# Nanobody substitutions against a PilZ domain-containing protein

A tryptophan on a β-strand, with methionine and valine side chains nearby, marks the site that a 120-residue nanobody covers on its target, a PilZ domain-containing protein from Gammaproteobacteria. All structures and outcomes here are computed predictions, with no experimental measurement behind them.

Target sequence: MTHNCSKEHDRELERHIINGDVDVYDSLRDMYVGRLVNIHTQGLMVMGDLSLEEDRLYTLDLHLPEPVNDQMVIHLGVDCLWTREADLAGKYWIGFSIIDASSQALQSIQALVERLGESY

Starting nanobody: QVQLQESGGGLVQAGGSLRLSCAASGSTSGIIAMGWYRQAPGKEREFVAGITHDGSTFYADSVKGRFTISRDNDTVYLQMNSLKPEDTAVYYCAAVVLASSISYPPITYWGQGTQVTVSS

Predicted complex (target, then binder):
């Protein structure tokens, strides 16, 4: 599968650690997944209490601590790339690739990063 | 690469206090959690305390109420009060660092350890 939009890839060159309380839910199963750790337009990482299945698709709702672009929730379709038991008691790190996001969702990610993010 | 340097260990009487420090250096911008583990002779390394990038703290049951973890930039501290002989161990600092790609889980780096000995 060939990526054609270099401009979108340029916007996603760096991940940003999120310094705010963004809670992540599996919207299809109405289940808490965990707290957002970092995000860019191609992927995100969550710290949670439960492992997820790798190579499985999920629909995530990111609940923002305050409105961004007049939205309190960002809706994303994702693929679970990996899970890893954290070295913190009973926590998991979970990595996702973003495979489906509206242009509004992508704009909201950019605004979230500008408001609450720190690049690394 | 992240390098971790522990300090503050030593010999102390039961009931006394020590403060451990761990300074991280190198490529530290991607640190998402830091913490302390300990290992007594003949035992497995066990979690003691951790702090995540958002300031959340976590403690092993055996140290709750006696130990306090805190962080100032890339240095983490462990205040150890009401020390008991069973706290005798080598204390290791750990840092959890984001990989450069979302395709890989974070990597844990470890310090060399600092000896804490609590005499009865």

Numbering runs sequentially along each chain, without an antibody scheme, and residues belong to the nanobody unless labelled as the target's. Initially, the tryptophan, target W93, meets I32 and A33 of CDR1 and V96 and P106 of CDR3. Each step modifies the baseline, the best design so far, and is compared with it.

## Step 1: G30→D

G30 in CDR1 only grazes target I17 and Y120. With aspartate there, predicted affinity is essentially unchanged, and the baseline stays. The carboxylate finds no lasting partner, which probably explains the lack of effect.

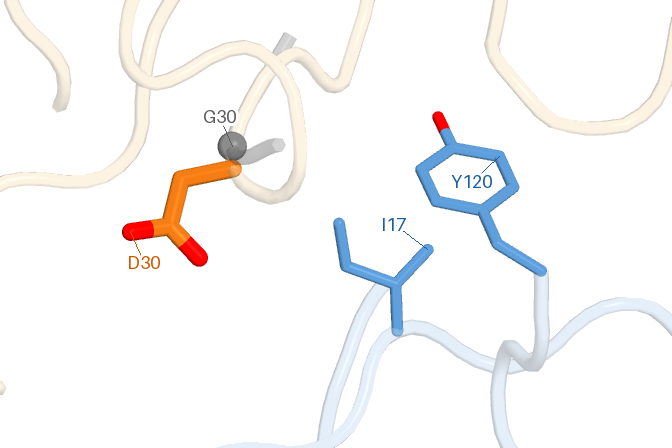
G30→D near target I17 and Y120, with the old residue in gray, the new one in orange and target residues in blue. The close-ups each come from a single predicted structure, whose polar contacts are dashed; some don't hold up in repeat predictions, and the text doesn't count them.

## Step 2: S103→E + P105→G

In CDR3, S103 brushes target L81 and W82, while P105 rests against target W82 and R84. The variant is a poorer predicted binder and is dropped. E103 remains peripheral, and G105 hardly reaches the proline's partners. Losing the ring's packing and rigidity is a plausible cause, although the glutamate may contribute.

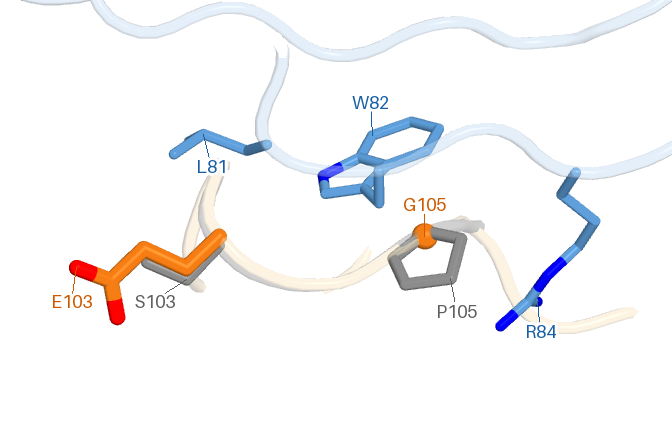
S103→E + P105→G beside target L81, W82 and R84.

## Step 3: G30→T

Threonine replaces G30, at the fringe of target I17 and Y120. The design is about as likely to bind, by the model, so glycine stays. T30 lies against target Y120, but this contact appears to add little.

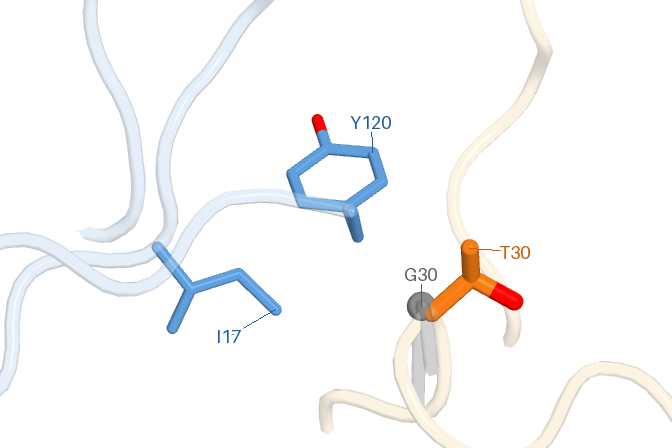
G30→T with target I17 and Y120.

## Step 4: S29→W + S103→A

S29 in CDR1 contacts target Y120, and S103 skims target L81 and W82. Replacing both leaves the modelled interface about as good as before, and neither substitution is kept. The new residues have the same partners, while F58 in CDR2 gains contact with target M47. The large indole seems to offer no clear advantage.

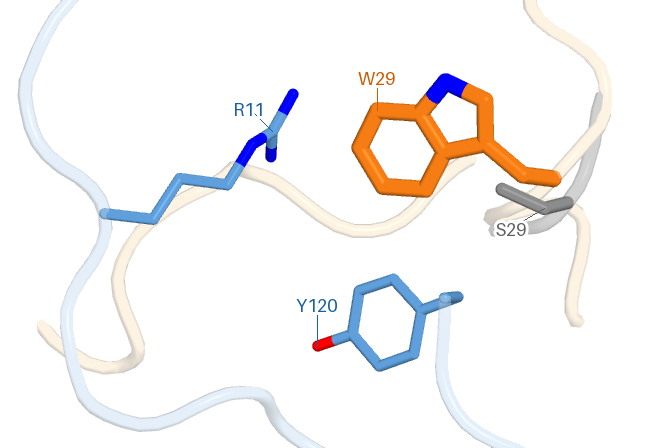
S29→W with target R11 and Y120.

## Step 5: S29→V

S29, next to target Y120, now becomes valine. Predicted affinity holds roughly level, and the baseline stands. V29 still meets that tyrosine, while P106 loses its backbone hydrogen bond to target R84. Position 29 appears to accept quite different side chains.

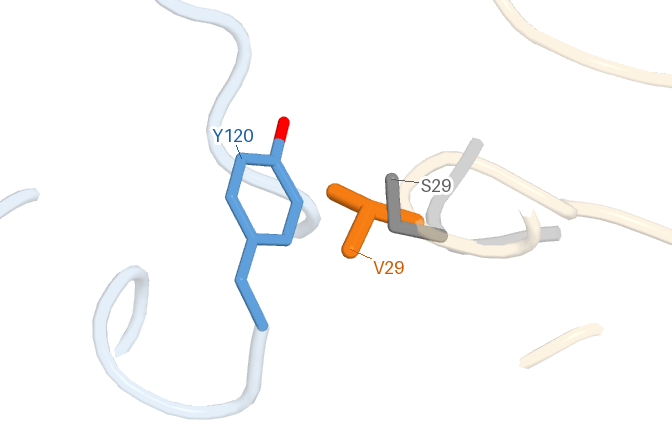
V29 from S29→V beside target Y120.

## Step 6: L98→Y + P106→E

L98 in CDR3 contacts target I17, N38, M45 and Y120. P106 sits against target M45, W82 and W93, with a backbone hydrogen bond to target R84. This variant is far less likely to bind, by the model, and is discarded. It cannot be placed reliably on the target, so its contacts are unknown. A charge facing hydrophobic side chains could be costly, but the two substitutions are not separated.

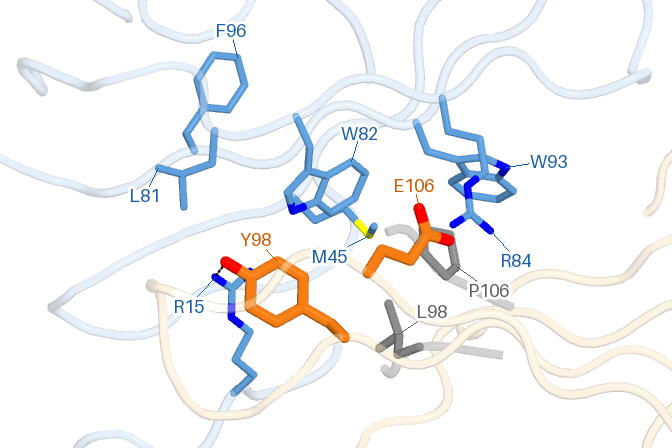
L98→Y + P106→E with target residues including R15, M45, W82 and W93.

## Step 7: S29→F + A99→P

S29 touches target Y120, and the backbone of A99 in CDR3 hydrogen-bonds to target R15 and Y120. Predicted affinity falls, and the pair is rejected. F29 keeps the tyrosine contact, but P99 loses the hydrogen bonds and only grazes target R15. Proline lacks an amide hydrogen and restricts the backbone, making it the likelier cause.

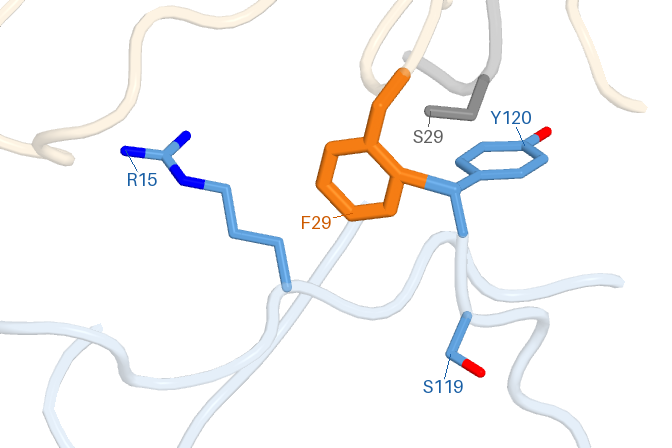
S29→F near target R15, S119 and Y120.

## Step 8: H53→R + L98→F

H53 in CDR2 rests on target I17, which L98 also touches along with target N38, M45 and Y120. The modelled interface deteriorates, so the baseline is retained. R53 contacts target I17 and hydrogen-bonds to target Y120, and S56 gains a hydrogen bond to target R35. F98 meets target R15 and I17 but gives up the leucine's other partners, a loss that may outweigh the new polar contacts.

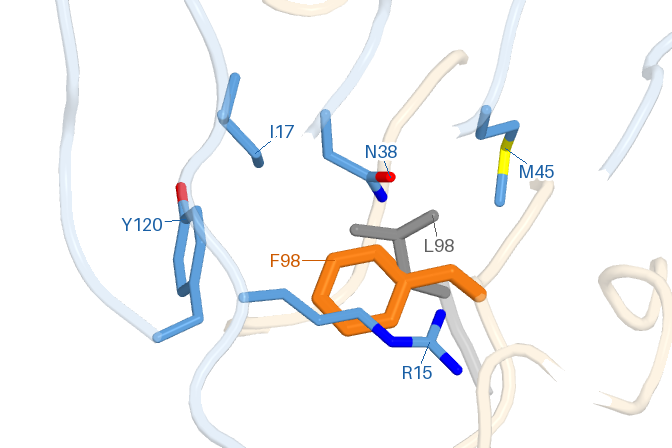
L98→F among target R15, I17, N38, M45 and Y120.

## Step 9: H53→F + I107→S

H53 contacts target I17, whereas I107 in CDR3 scarcely reaches target R84. The variant is expected to be a stronger binder and becomes the baseline. F53 spreads across target I17, L36, V37 and M47, while S107 has no stable contact. Elsewhere, I102 gains target M45 and L98 loses target N38. Better coverage of a hydrophobic patch by the phenyl ring is the likely benefit, although neither substitution is tested alone.

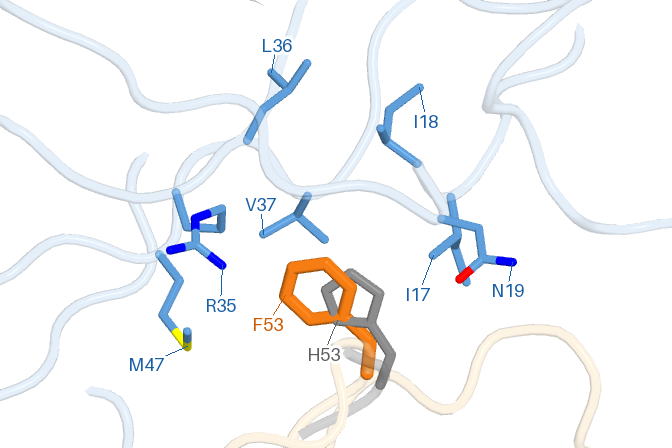
H53→F with target residues including I17, L36, V37 and M47.

## Step 10: L98→Y + S103→T

L98 now lies against target I17 and M45, and S103 brushes target L81 and W82. Predicted affinity rises, and both substitutions are carried forward. Y98 hydrogen-bonds to the backbone of target R15 and contacts target R15, I17 and N38, while T103 stays peripheral.

Framework Y37 trades its hydrogen bond to the backbone of target D87 for one to the side chain, F58 gains target L88, and I102 exchanges target L44 and M45 for L81. The tyrosine's combination of ring and hydroxyl may explain the gain, though it is not isolated. Its acceptance here points to P106→E as the main problem in step 6.

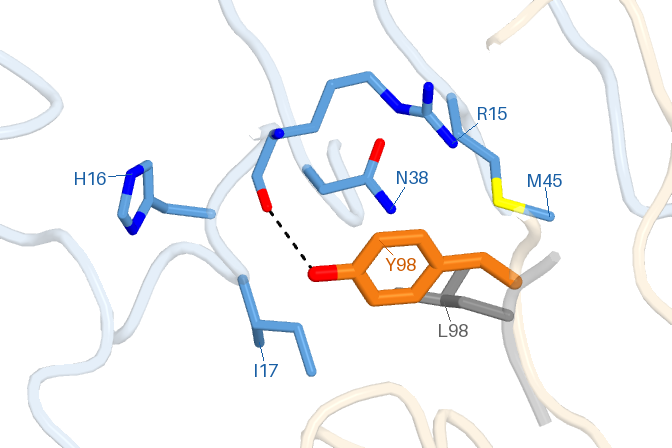
L98→Y among target R15, H16, I17, N38 and M45.

## Step 11: I32→G + Y98→F

In this baseline, I32 nestles among target I17, V37, M45 and W93, and Y98 bonds to the backbone of target R15. The variant is a much poorer predicted binder and is set aside. The nanobody shifts: G32 only skims target I17, F98 takes over the isoleucine's partners, and F53 loses target I17, L36 and V37. Removing both a central side chain and the hydroxyl probably lets the ring drift into the vacancy.

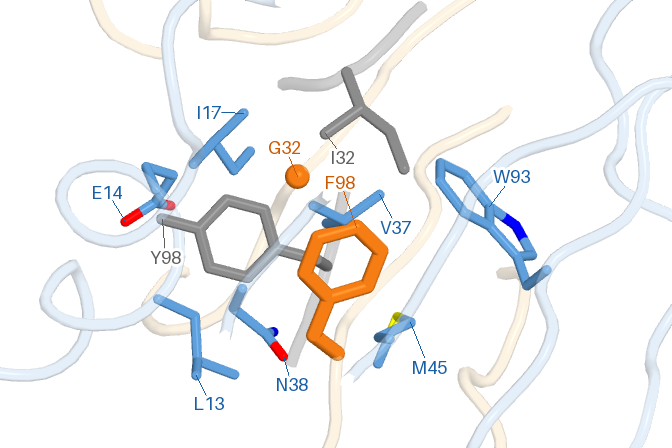
I32→G + Y98→F with target residues including I17, V37, M45 and W93.

## Step 12: I31→L + I102→F

I31 in CDR1 lightly touches target I17. I102 in CDR3 contacts target R15 and L81, and its backbone bonds to target W82. Predicted affinity falls sharply, so both isoleucines stay. L31 has no persistent partner, while F102 keeps the backbone bond and meets target H40, Q42, G43, L81 and S97. The nanobody moves, separating Y98 from target I17 and breaking the backbone bond from S100 to target R15. Accommodating the larger ring may displace the loop.

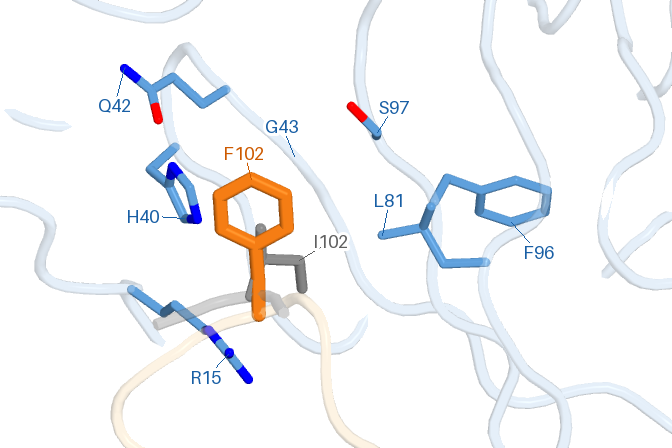
I102→F with target residues including H40, Q42, G43 and L81.

## Step 13: I31→P + I32→L

I31 sits at the edge of target I17, while I32 contacts target I17, V37, M45 and W93. The modelled interface deteriorates markedly, and the pair is dropped. In an altered orientation, L32 retains only target V37 and W93, and Y98 loses its hydrogen bond to target R15. Leucine's different branching, proline's constraint on CDR1, or both may be responsible.

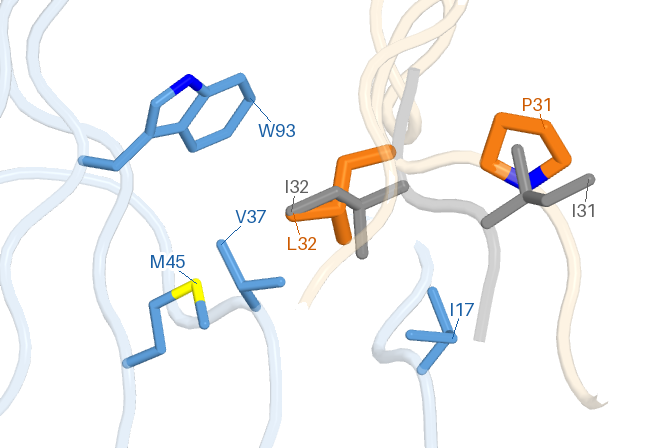
I31→P + I32→L beside target I17, V37, M45 and W93.

## Step 14: I32→T + V96→S

I32 and V96 both lean on target W93, with I32 also reaching target I17, V37 and M45. The resulting design is expected to be a far weaker binder and is not kept. No dependable binding geometry emerges. Smaller, polar side chains presumably cover this hydrophobic surface poorly.

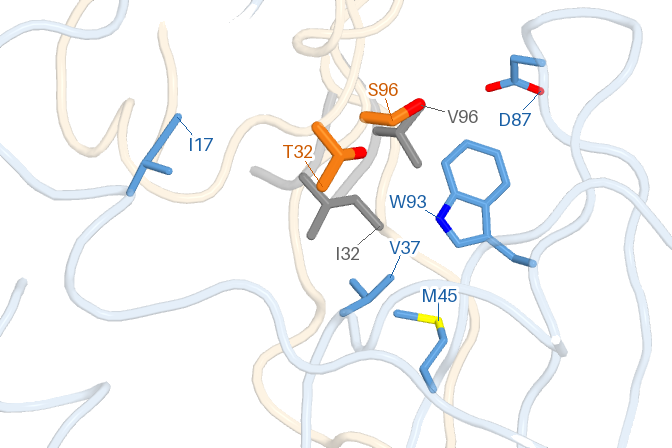
I32→T + V96→S with target I17, V37, M45, D87 and W93.

## Step 15: T103→I + P106→T

T103 has only glancing contact with target L81 and W82, whereas P106 fits against target M45, W82 and W93. By the model, binding becomes much less likely, and the baseline stands. The placement is too uncertain to assign contacts. As in step 6, losing the proline is the suspected cause, although a second substitution accompanies it both times.

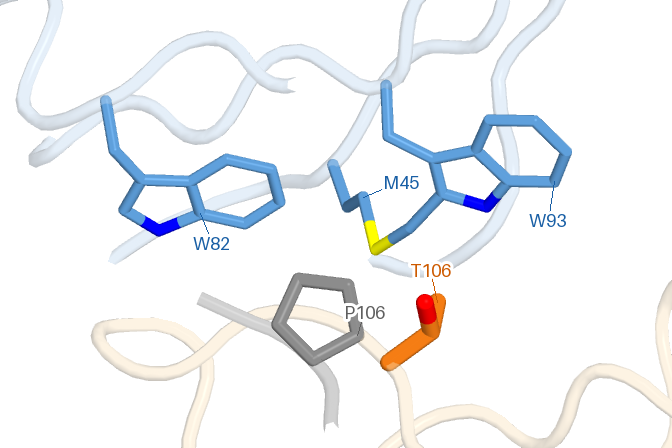
P106→T against target M45, W82 and W93.

## Step 16: G30→R

Arginine replaces G30, which has no consistent target contact in this baseline. The design is a better predicted binder and is adopted. R30 forms a salt bridge with target E14. Its length and positive charge probably provide what aspartate and threonine did not, although those were tried on an earlier baseline.

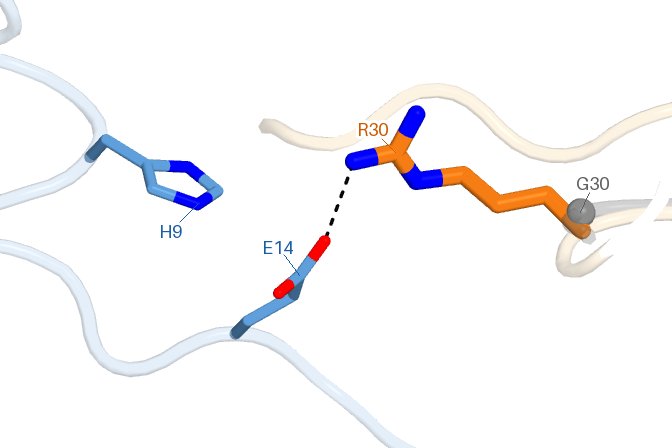
G30→R near target H9 and E14.

## Step 17: D54→E

D54 in CDR2 forms a salt bridge with target R35. With glutamate, predicted affinity falls, so aspartate is retained. E54 only brushes target R35 and M47, and F53 loses its contact with that methionine. Since the charge is unchanged, the extra methylene likely spoils the geometry of the ion pair.

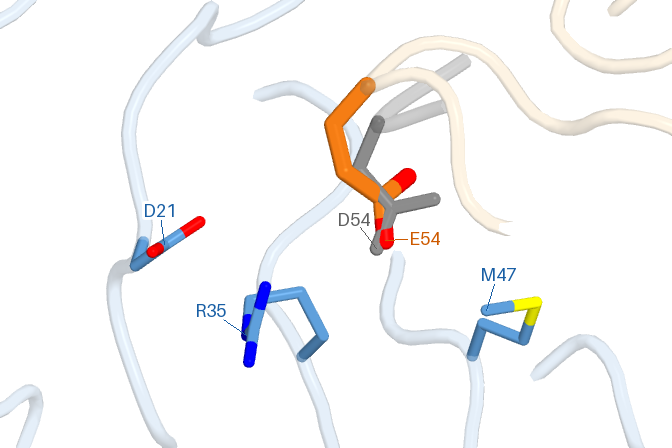
D54→E with target D21, R35 and M47.

## The resulting design

The best design carries G30→R + H53→F + L98→Y + S103→T + I107→S. It is a far better predicted binder than the starting nanobody, and its interface is modelled with confidence.

Final sequence: QVQLQESGGGLVQAGGSLRLSCAASGSTSRIIAMGWYRQAPGKEREFVAGITFDGSTFYADSVKGRFTISRDNDTVYLQMNSLKPEDTAVYYCAAVVYASSITYPPSTYWGQGTQVTVSS

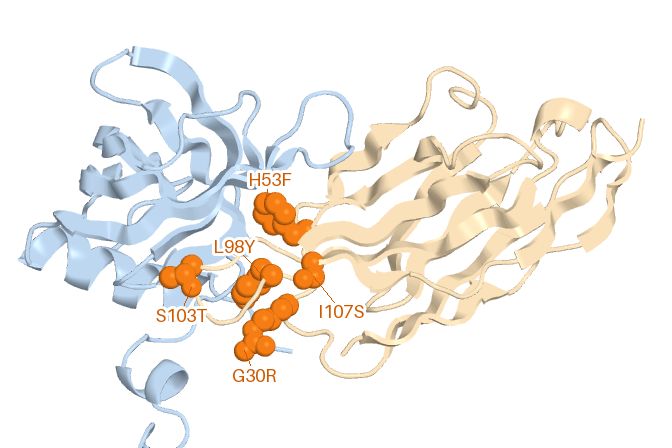
The final complex, with the target in pale blue, the nanobody in pale orange and side chains that differ from the start as orange spheres.

## What the predictions favor

The predictions favor a closely fitted hydrophobic centre. I32, A33, V96 and P106 surround target W93, P105 and P106 cover target W82, and phenylalanine at position 53 spans target I17, L36, V37 and M47. Framework Y37 and F47 extend the interface to target D87 and L88.

Around this centre, the model prefers polar groups with suitable reach: tyrosine at 98 for the backbone of target R15, arginine at 30 for target E14, and the short aspartate at 54 for target R35. The CDR3 backbone adds hydrogen bonds from A99 and S100 to target R15 and from I102 to target W82. Positions 29 and 103 appear comparatively tolerant.

The predictions argue against lengthening D54. On the less direct evidence of paired substitutions, they also disfavor replacing I32, P105 or P106, making V96 polar, introducing proline at 99, and placing phenylalanine at 98 or 102. New contacts appear most useful when they leave the central packing and its surrounding hydrogen bonds in place.